# Designing an antibody against a VapC family toxin

The surface this antibody covers joins two parts of its target: a helix end that runs into a loop with an acidic side chain, and a hydrophobic patch formed by another helix and its preceding loop. The target is a VapC family toxin from a type II toxin-antitoxin system of Alphaproteobacteria. Every structure and binding outcome here is a computer prediction, with nothing measured.

Target sequence: MLLLDTCAVIWIAHGDPIRRPASGALTEPSRPDLAIFVSPMTAWEIAMLAAKNRISLSLNPEIWFDRFCALPGVTLARMPPSVLVASCSLPGSPPADPVDRILAATARAFGYTLVTRDRRLLDYGAEGHVRAMEC

Starting antibody variable domains: VH: EVQLQQSGAELVKPGASVKLSCTSSGFTSTRDFIQWVKQRPEEGLEWIGRINLKLLMAKYDPKFQGKATITVDTSSNTAYLQLNSLTSEDTALYYCTRIDYEYGIVKQYWGQGTLVTVSA VL: DIQMTQSPASLSASVGETVTITCRASGNIYKYLSWFQQKQGKSPQLLVYSASNLADGVPSRFSGSGSGTQYSLKINSLQPEDFGTYYCQHYYSGPSTFGGGTKLEIK

Backbone model:
């Protein structure tokens, strides 16, 4: 079970290649047991990037995010208050950025593996407090 | 079989804008993209950008940021390339190309090209 | 951004000869590379994707190879219809830039 960070979502939407092992889960017909999750925080980040002209959307960001979540094999991850609270007390040397902390807490709470190129999340994964893979 | 029909040749004045169209016969997958490619006379191919046909997110070469805008009308299966503030350097043949993924197989289709001539 | 250097810029060969065209990337592109053929006055056509996979309908005399920063297109036993211009394109990172092209002419 994979949890995508926002950059991974953008690369999929752009048609940029994703390296192994993540590419097998993201580009081949999905197995039922290889579900892909996206965080509600990605909707916020996509909207902010569009507002700053860092990405180009032809759709309202909310409609865009709903379309991404409707893709086969993609599920919107839950973000209950308990995950948000847990993000403030992560073990070890967690990233400082609030979105990174929420992603890490989400992955820990639901047993997801983070898919990212963010060095801070990969370093935190290397400490053993969350599973992470580079894409 | 996918066919791409591009709009006809354009003769435009410097400083104007033009909007080129590329109509596709069929729309299948969220991994399918339309790309736009520029070819000046006697020159090679330049990648302008691409757009996801379902997610409608565009990506551009930085050289074309502000110059080019790529959009899609999903109801008519038509992609558009808008070029702004035209100069003689924008005189070129513009291709649309569609990339489809199907079970790990890549298929790529090309339009016939649209000639844009920028002349006073 | 990754730049593609394609060589040679032009090449003269006879029918029946074997030729090789190369592309060098300024950084690793992990085999995310396509080859295209463009005949005079025509749209480009895909020959190879993912460095080595032949596109549907492409004759087996064409082959692609390479990894890392260095890639090649080989054409065995040239036929009259193979003359034209060949381009590589990467699609790994940043703009999906093309090589400068190789014009293949009949000798």
């Amino acid at each position: 079970m994979l949890l995508l960070d926002t950059c991974a979502v953008i690369w999929i939407a752009h048609g940029d290649p994703i390296r192994r092992p993540a590419s097998g889960a993201l580009t081949e017909p999905s197995r039922p047991d290889l579900a892909i999750f996206v965080s509600p925080m990605t909707a916020w980040e996509i909207a902010m990037l569009a507002a700053k002209n860092r990405i180009s959307l032809s759709l309202n960001p909310e409609i865009w995010f709903d379309r991404f979540c409707a893709l086969p094999g993609v599920t919107l991850a839950r973000m209950p208050p308990s995950v948000l609270v847990a993000s403030c007390s992560l073990p070890g040397s967690p990233p400082a950025d609030p979105v990174d902390r929420i992603l890490a807490a989400t992955a820990r709470a639901f047993g997801y593996t983070l898919v990212t190129r963010d060095r801070r999340l990969l370093d935190y994964g290397a400490e053993g407090h969350v599973r992470a893979m580079e894409c | 079989e996918v066919q791409l029909q591009q709009s006809g040749a354009e003769l435009v004045k410097p400083g104007a804008s033009v909007k080129l169209s590329c109509t596709s016969s069929g729309f299948t997958s969220t991994r399918d993209f339309i790309q736009w490619v520029k070819q000046r006379p006697e020159e090679g191919l330049e990648w302008i950008g691409r757009i996801n046909l379902k997610l409608l997110m565009a990506k551009y070469d930085p050289k074309f940021q502000g110059k080019a805008t790529i959009t899609v009308d999903t109801s008519s299966n038509t992609a558009y390339l808008q070029l702004n503030s035209l100069t003689s350097e924008d005189t070129a043949l513009y291709y649309c190309t569609r990339i489809d993924y199907e079970y790990g197989i890549v298929k790529q289709y090309w339009g016939q090209g649209t000639l844009v001539t920028v002349s006073a | 951004d990754i730049q593609m250097t394609q060589s040679p810029a032009s090449l003269s060969a006879s029918v029946g000869e074997t030729v090789t065209i190369t592309c060098r990337a300024s950084g690793n592109i992990y085999k995310y590379l396509s080859w295209f053929q463009q005949k005079q006055g025509k749209s480009p056509q895909l020959l190879v994707y993912s460095a080595s996979n032949l596109a549907d309908g492409v004759p087996s005399r064409f082959s692609g190879s390479g990894s890392g920063t260095q890639y090649s297109l080989k054409i065995n036993s040239l036929q009259p219809e193979d003359f034209g211009t060949y381009y590589c394109q990467h699609y790994y990172s940043g703009p999906s830039t093309f090589g400068g092209g190789t014009k293949l002419e009949i000798k």

Binder residues are marked HC (heavy chain) or LC (light chain), and unmarked residues belong to the target. Numbering runs sequentially along each chain, with no antibody scheme. Each design makes one or more swaps in the template, the best design so far.

## 1. HC L55E

What is the expected effect of HC L55E on binding?

Result: It is expected to diminish binding greatly, and the template stays. HC Leu55, in the CDR-H2 loop, nestles among Ala13, Trp64, Phe68 and Leu71. The glutamate design yields no reliable pose, but burying a charge among these hydrophobic side chains is probably costly.

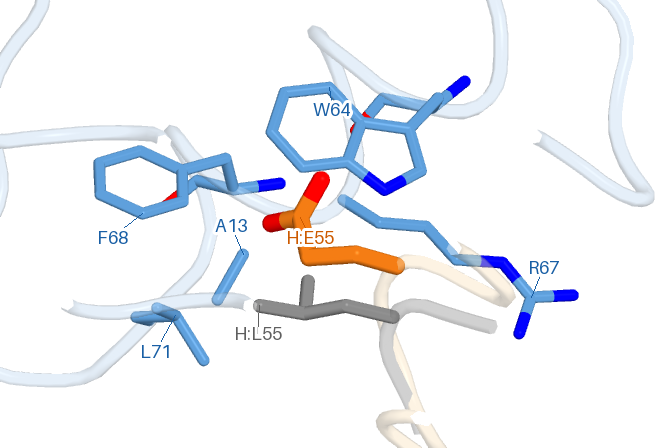
HC L55E laid onto the template's pose near Ala13, Trp64, Phe68 and Leu71, with the old side chain gray, the new one orange and target residues blue. In every panel, a dashed line is a polar contact in that particular model; the text counts only contacts that most of the models share.

## 2. HC K54Y + HC E102K

If we make HC K54Y + HC E102K, do we lose affinity?

Result: No, we predict a large gain, and this design becomes the template. In CDR-H2, HC Tyr54 keeps the lysine's backbone hydrogen bond to Arg67, adds a bond to that residue's backbone and lies against Arg67 and Leu71. HC Asn52 loses its bond to Ala13. HC position 102, in CDR-H3, makes no lasting contact before or after. An aromatic ring covering nonpolar surface is a plausible explanation, though neither swap is tested alone.

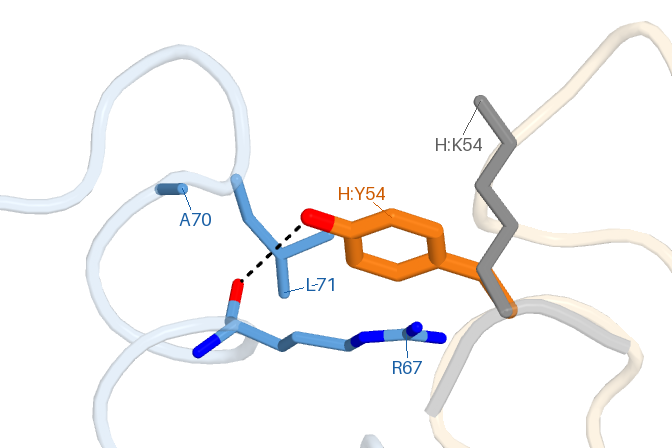
HC K54Y beside Arg67, Ala70 and Leu71.

## 3. HC R50K + HC Y54K

Might HC R50K + HC Y54K be expected to bind more poorly?

Result: Yes, much poorer binding is expected, so both swaps are dropped. Like the arginine, HC Lys50 in CDR-H2 bonds to the His14 backbone and forms a salt bridge with Asp16. HC Lys54 gives up the ring's packing against Arg67 and Leu71. That loss may be the cause, but the shorter side chain at HC position 50 could contribute.

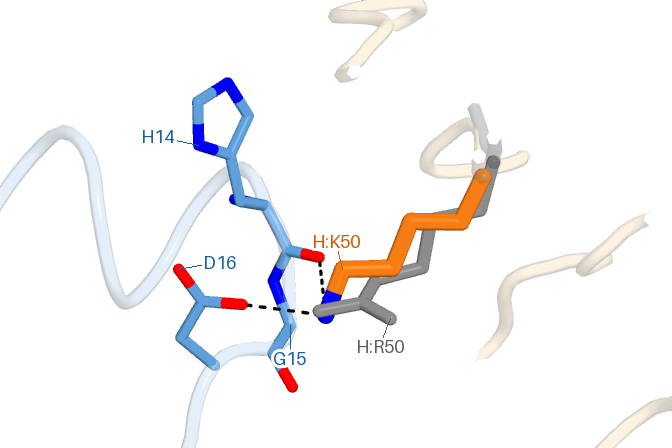
HC R50K beside His14, Gly15 and Asp16.

## 4. HC R31N

What happens to affinity when HC R31N is introduced?

Result: Predicted affinity rises, and the swap joins the template. In CDR-H1, HC Arg31 only grazes Leu26 and Thr27, whereas asparagine hydrogen-bonds to the Ile12 backbone. A short amide seems well suited to this helix end. Nearby contacts shift too: HC Asn52 regains its bond to Ala13, HC Met57 trades Ala13 for Ile55, and HC Thr30 leaves Leu71.

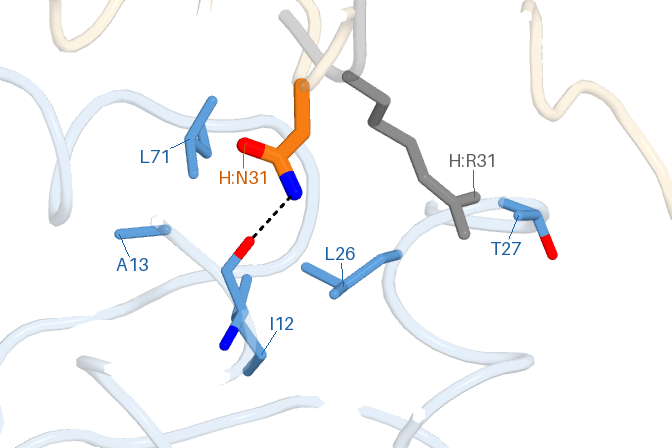
HC R31N with Ile12, Ala13, Leu26 and Thr27.

## 5. HC F33Y + LC Y91R

Does HC F33Y + LC Y91R improve binding?

Result: No, it is a predicted regression, and the template stands. HC Phe33, in CDR-H1, rests on Ala13, His14 and Gly15. Tyrosine bonds to the Ile12 and Gly15 backbones but stops packing against Ala13. In CDR-L3, LC Arg91 keeps the old contact with Pro17 and adds a bond to the Gly15 backbone. The new bonds may not repay the cost of stripping water from these polar groups.

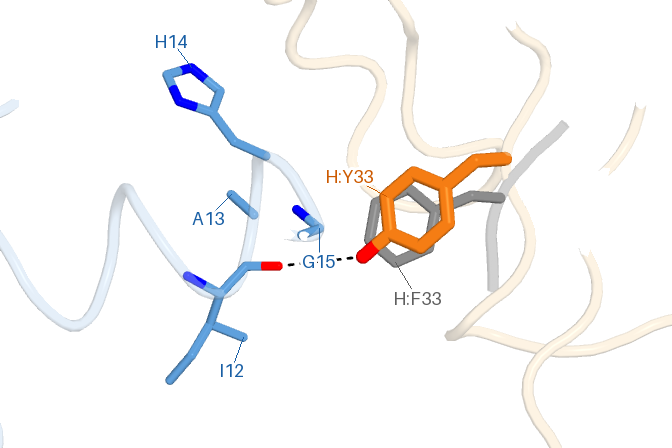
HC F33Y against Ile12, Ala13, His14 and Gly15.

## 6. HC D100S

What does HC D100S do to binding?

Result: Nothing notable; modelled binding holds steady, and the swap is not kept. Neither aspartate nor serine at this CDR-H3 position touches the target consistently, which may be why removing the charge matters little.

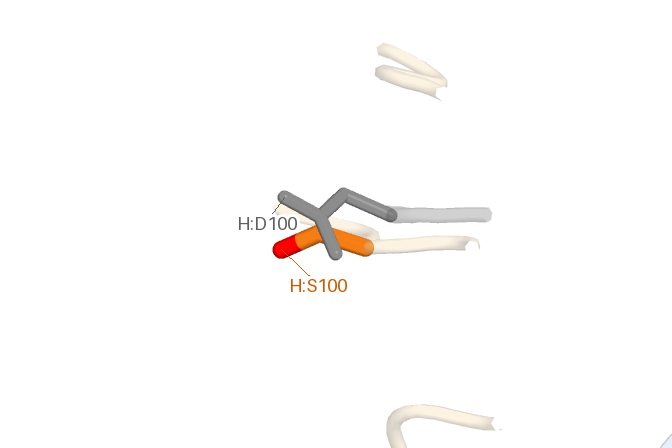
HC D100S, with no target residue near enough to draw.

## 7. HC F33A

In short, how is HC F33A expected to affect binding?

Result: It is expected to diminish binding sharply, so HC Phe33 stays. Alanine removes the ring that covers Ala13 through Gly15. This design cannot be placed confidently on the target, so lost packing is only an inferred cause.

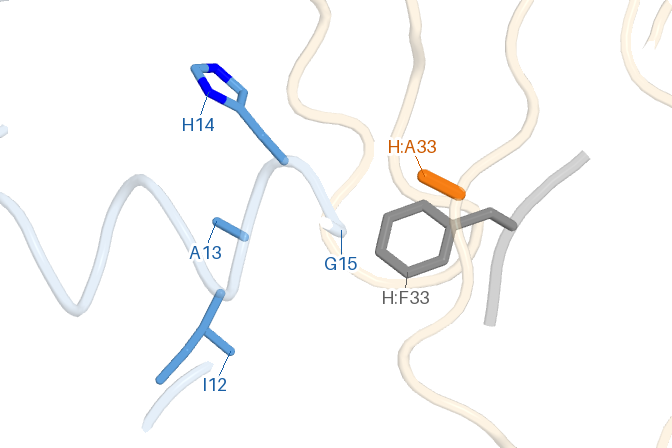
HC F33A with Ile12, Ala13, His14 and Gly15.

## 8. HC I99S + HC I105N

Do we lose affinity with HC I99S + HC I105N?

Result: No, predicted affinity is about the same, and the template is unchanged. Both swaps replace hydrophobic CDR-H3 side chains with polar ones. Neither position has a stable target contact in either form, which probably explains the tolerance.

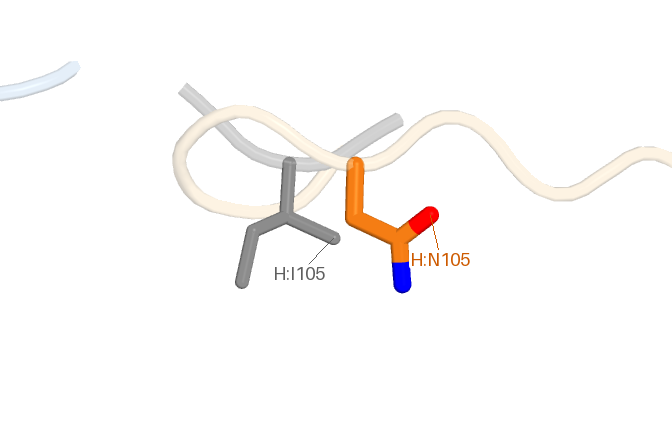
HC I105N, with no target residue near enough to draw.

## 9. LC Y92P

Might the LC Y92P design bind more poorly?

Result: Yes, poorer binding is expected, and the swap is set aside. LC Tyr92, in CDR-L3, brushes Asp16, Pro17 and Arg117, while proline settles against Pro17. These contacts do not explain the decline, though proline might constrain the loop unfavorably.

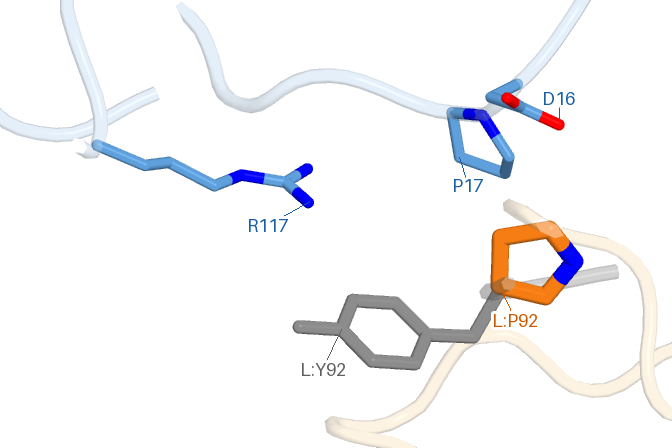
LC Y92P near Asp16, Pro17 and Arg117.

## 10. HC R50L + HC Y54N

What happens to affinity with HC R50L + HC Y54N?

Result: Computed affinity falls steeply, and the template stays. HC Leu50 can form neither the arginine's salt bridge with Asp16 nor its bond to the His14 backbone. HC Asn54 keeps the backbone bond to Arg67 but loses the packing against Arg67 and Leu71. Either loss, or both, could be responsible.

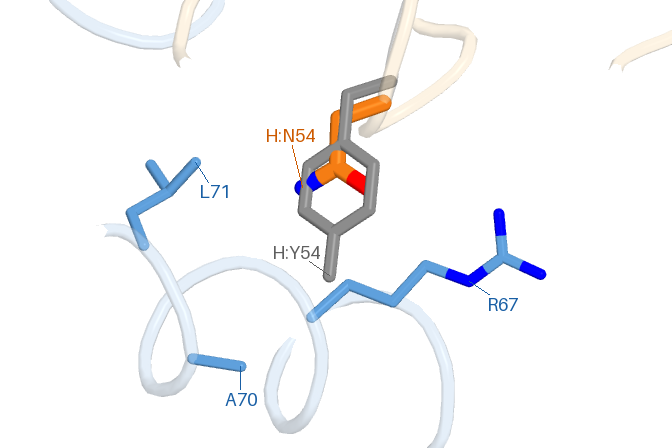
HC Y54N beside Arg67, Ala70 and Leu71.

## 11. HC R50T + HC Y54R

Is HC R50T + HC Y54R an improvement?

Result: No, the prediction is a regression, and neither swap is kept. HC Thr50 also forfeits the Asp16 salt bridge and the His14 bond. HC Arg54 no longer packs against Arg67 but still reaches Leu71, which may be why the drop is smaller than in design 10.

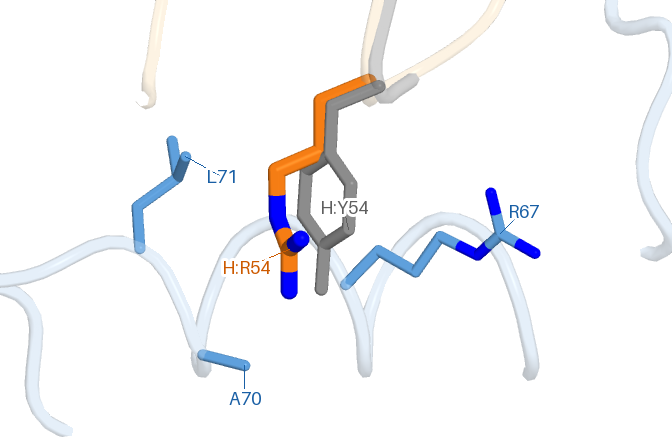
HC Y54R beside Arg67, Ala70 and Leu71.

## 12. HC F33Y

What does HC F33Y alone do to binding?

Result: It weakens predicted binding, so the template keeps phenylalanine. As in design 5, tyrosine gains bonds to the Ile12 and Gly15 backbones and gives up packing against Ala13. The added hydroxyl is enough to do harm, perhaps by shifting the ring. Extra hydrogen bonds need not make a better interface.

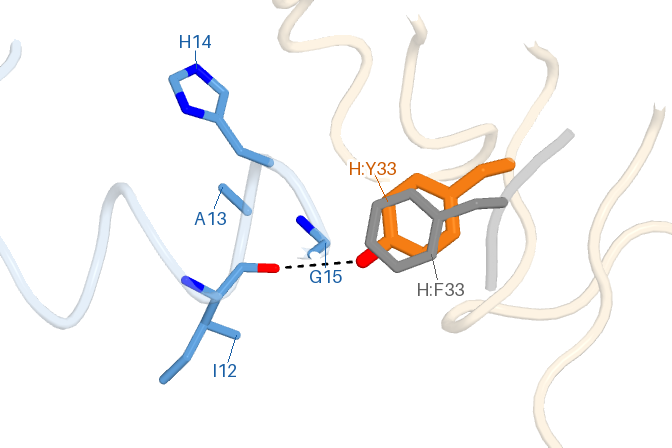
HC F33Y against Ile12, Ala13, His14 and Gly15.

## 13. HC L56V

What effect on binding should we expect from HC L56V?

Result: Essentially none is expected, and the template stands. In CDR-H2, HC Leu56 touches Leu59 and bonds to Ser58 through its own backbone. Valine preserves both contacts and also leans on Ser58, so a smaller branched side chain appears sufficient.

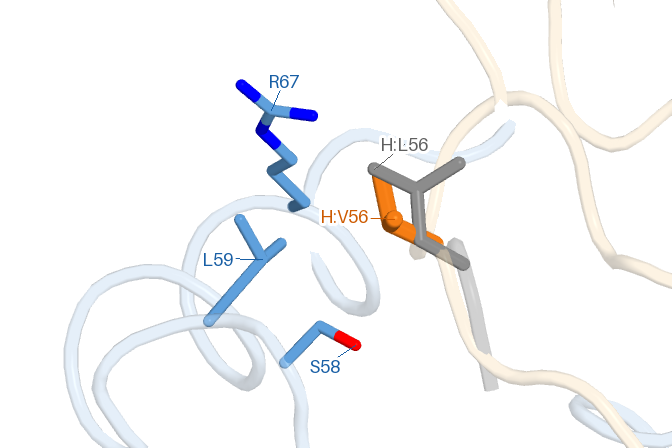
HC L56V near Ser58, Leu59 and Arg67.

## 14. HC L56M

If we make HC L56M, do we lose affinity?

Result: Yes, predicted affinity falls, and HC Leu56 stays. Methionine still touches Leu59 and has a backbone bond to Ser58. Among other shifts, HC Phe33 leaves Ala13 and HC Met57 trades Ile55 for Ala13. No clear cause emerges, though the longer, unbranched chain may seat the loop less well than leucine or valine.

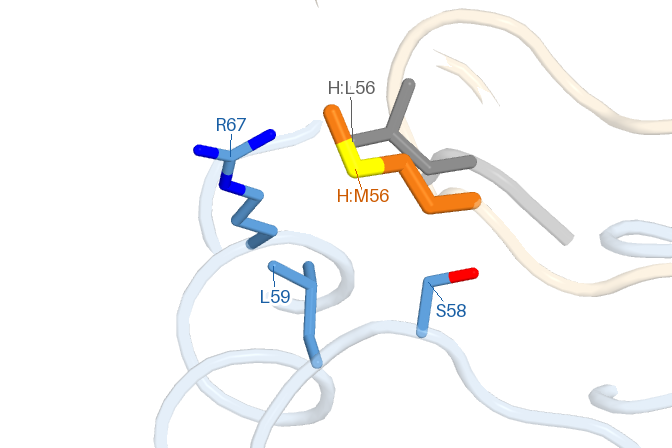
HC L56M near Ser58, Leu59 and Arg67.

## 15. HC L55F

Might HC L55F be expected to bind more poorly?

Result: Yes, far poorer binding is expected, and the swap is dropped. Phenylalanine keeps leucine's contacts with Ala13, Trp64, Arg67 and Phe68 and also reaches Leu71. However, HC Tyr54 loses Leu71 and HC Phe33 loses Ala13, suggesting that the bulkier ring displaces its neighbors.

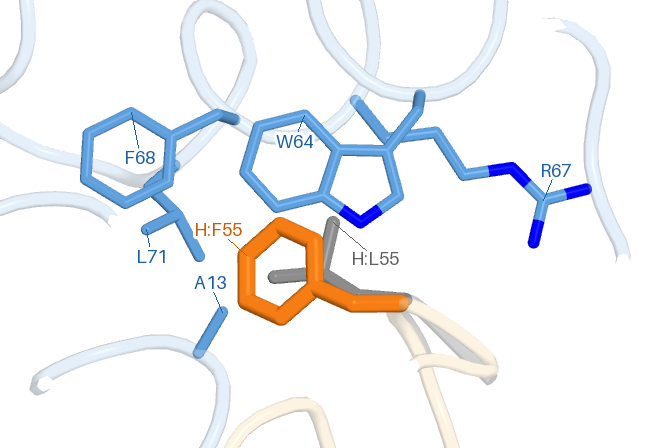
HC L55F among Ala13, Trp64, Arg67, Phe68 and Leu71.

## 16. HC F33R + LC Y30D

What happens to affinity when HC F33R + LC Y30D is introduced?

Result: Modelled affinity falls sharply, leaving the template unchanged. HC Arg33 touches only Gly15, losing the ring's hold on Ala13 and His14. In CDR-L1, LC Tyr30 skims Arg19, while aspartate has no lasting contact. Losing HC Phe33 is the likelier cause, given design 7, but the swaps are not separated.

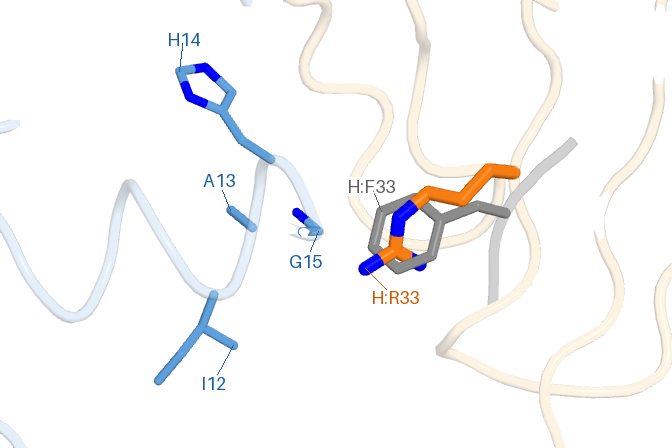
HC F33R with Ile12, Ala13, His14 and Gly15.

## 17. HC L55Y + LC Y30F

Does HC L55Y + LC Y30F represent an improvement?

Result: No, it is a large predicted regression, and the template stays. No dependable pose emerges, so the new contacts are unknown. LC Tyr30 lies at the rim by Arg19, whereas HC Leu55 fills the hydrophobic patch. Design 15 suggests that a ring fits that patch poorly, although the LC swap may also contribute.

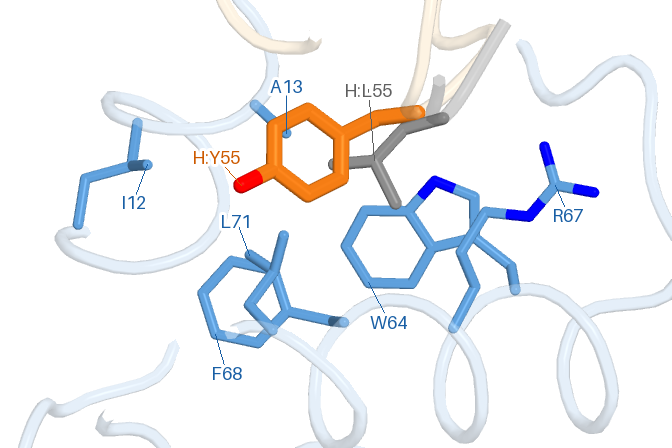
HC L55Y with Ala13, Trp64, Arg67, Phe68 and Leu71.

## The final design and what the target wants

The best overall is design 4, carrying HC R31N + HC K54Y + HC E102K. It is predicted to bind far better than the start, with moderate confidence in its modelled interface.

Final sequences: VH: EVQLQQSGAELVKPGASVKLSCTSSGFTSTNDFIQWVKQRPEEGLEWIGRINLYLLMAKYDPKFQGKATITVDTSSNTAYLQLNSLTSEDTALYYCTRIDYKYGIVKQYWGQGTLVTVSA VL: DIQMTQSPASLSASVGETVTITCRASGNIYKYLSWFQQKQGKSPQLLVYSASNLADGVPSRFSGSGSGTQYSLKINSLQPEDFGTYYCQHYYSGPSTFGGGTKLEIK

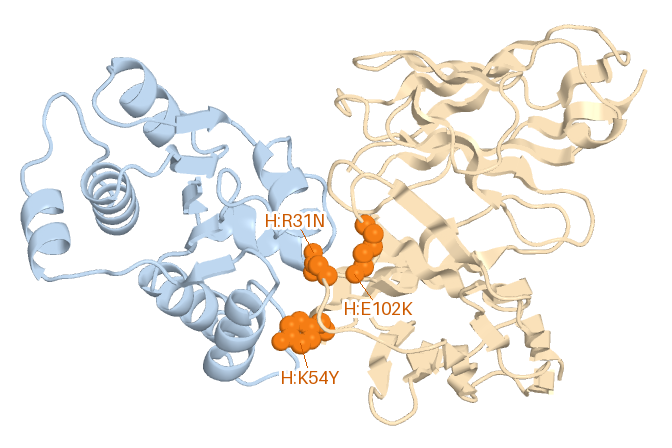
The whole final complex, with the target pale blue, the binder pale orange and side chains that differ from the start as orange spheres.

The predictions favor an interface carried mainly by CDR-H1 and CDR-H2. Along Ile12 to Asp16, they favor a short amide at HC position 31, a phenyl ring without a hydroxyl at HC position 33, and HC Arg50 pairing with Asp16 alongside HC Lys59. On the hydrophobic patch, they favor HC Leu55, with HC Tyr54 covering Arg67 and Leu71 and leucine or valine at HC position 56. The evidence for HC positions 50 and 54 comes only from paired swaps. HC Asn52, HC Met57, LC Tyr32 and LC Tyr91 complete the modelled interface, while the polar swaps at HC positions 99, 100 and 105 change little.

The predictions disfavor an acidic or aromatic side chain at HC position 55, every tested replacement of HC Phe33, methionine at HC position 56 and proline at LC position 92. They also caution against adding hydrogen bonds or bulk at the expense of existing packing.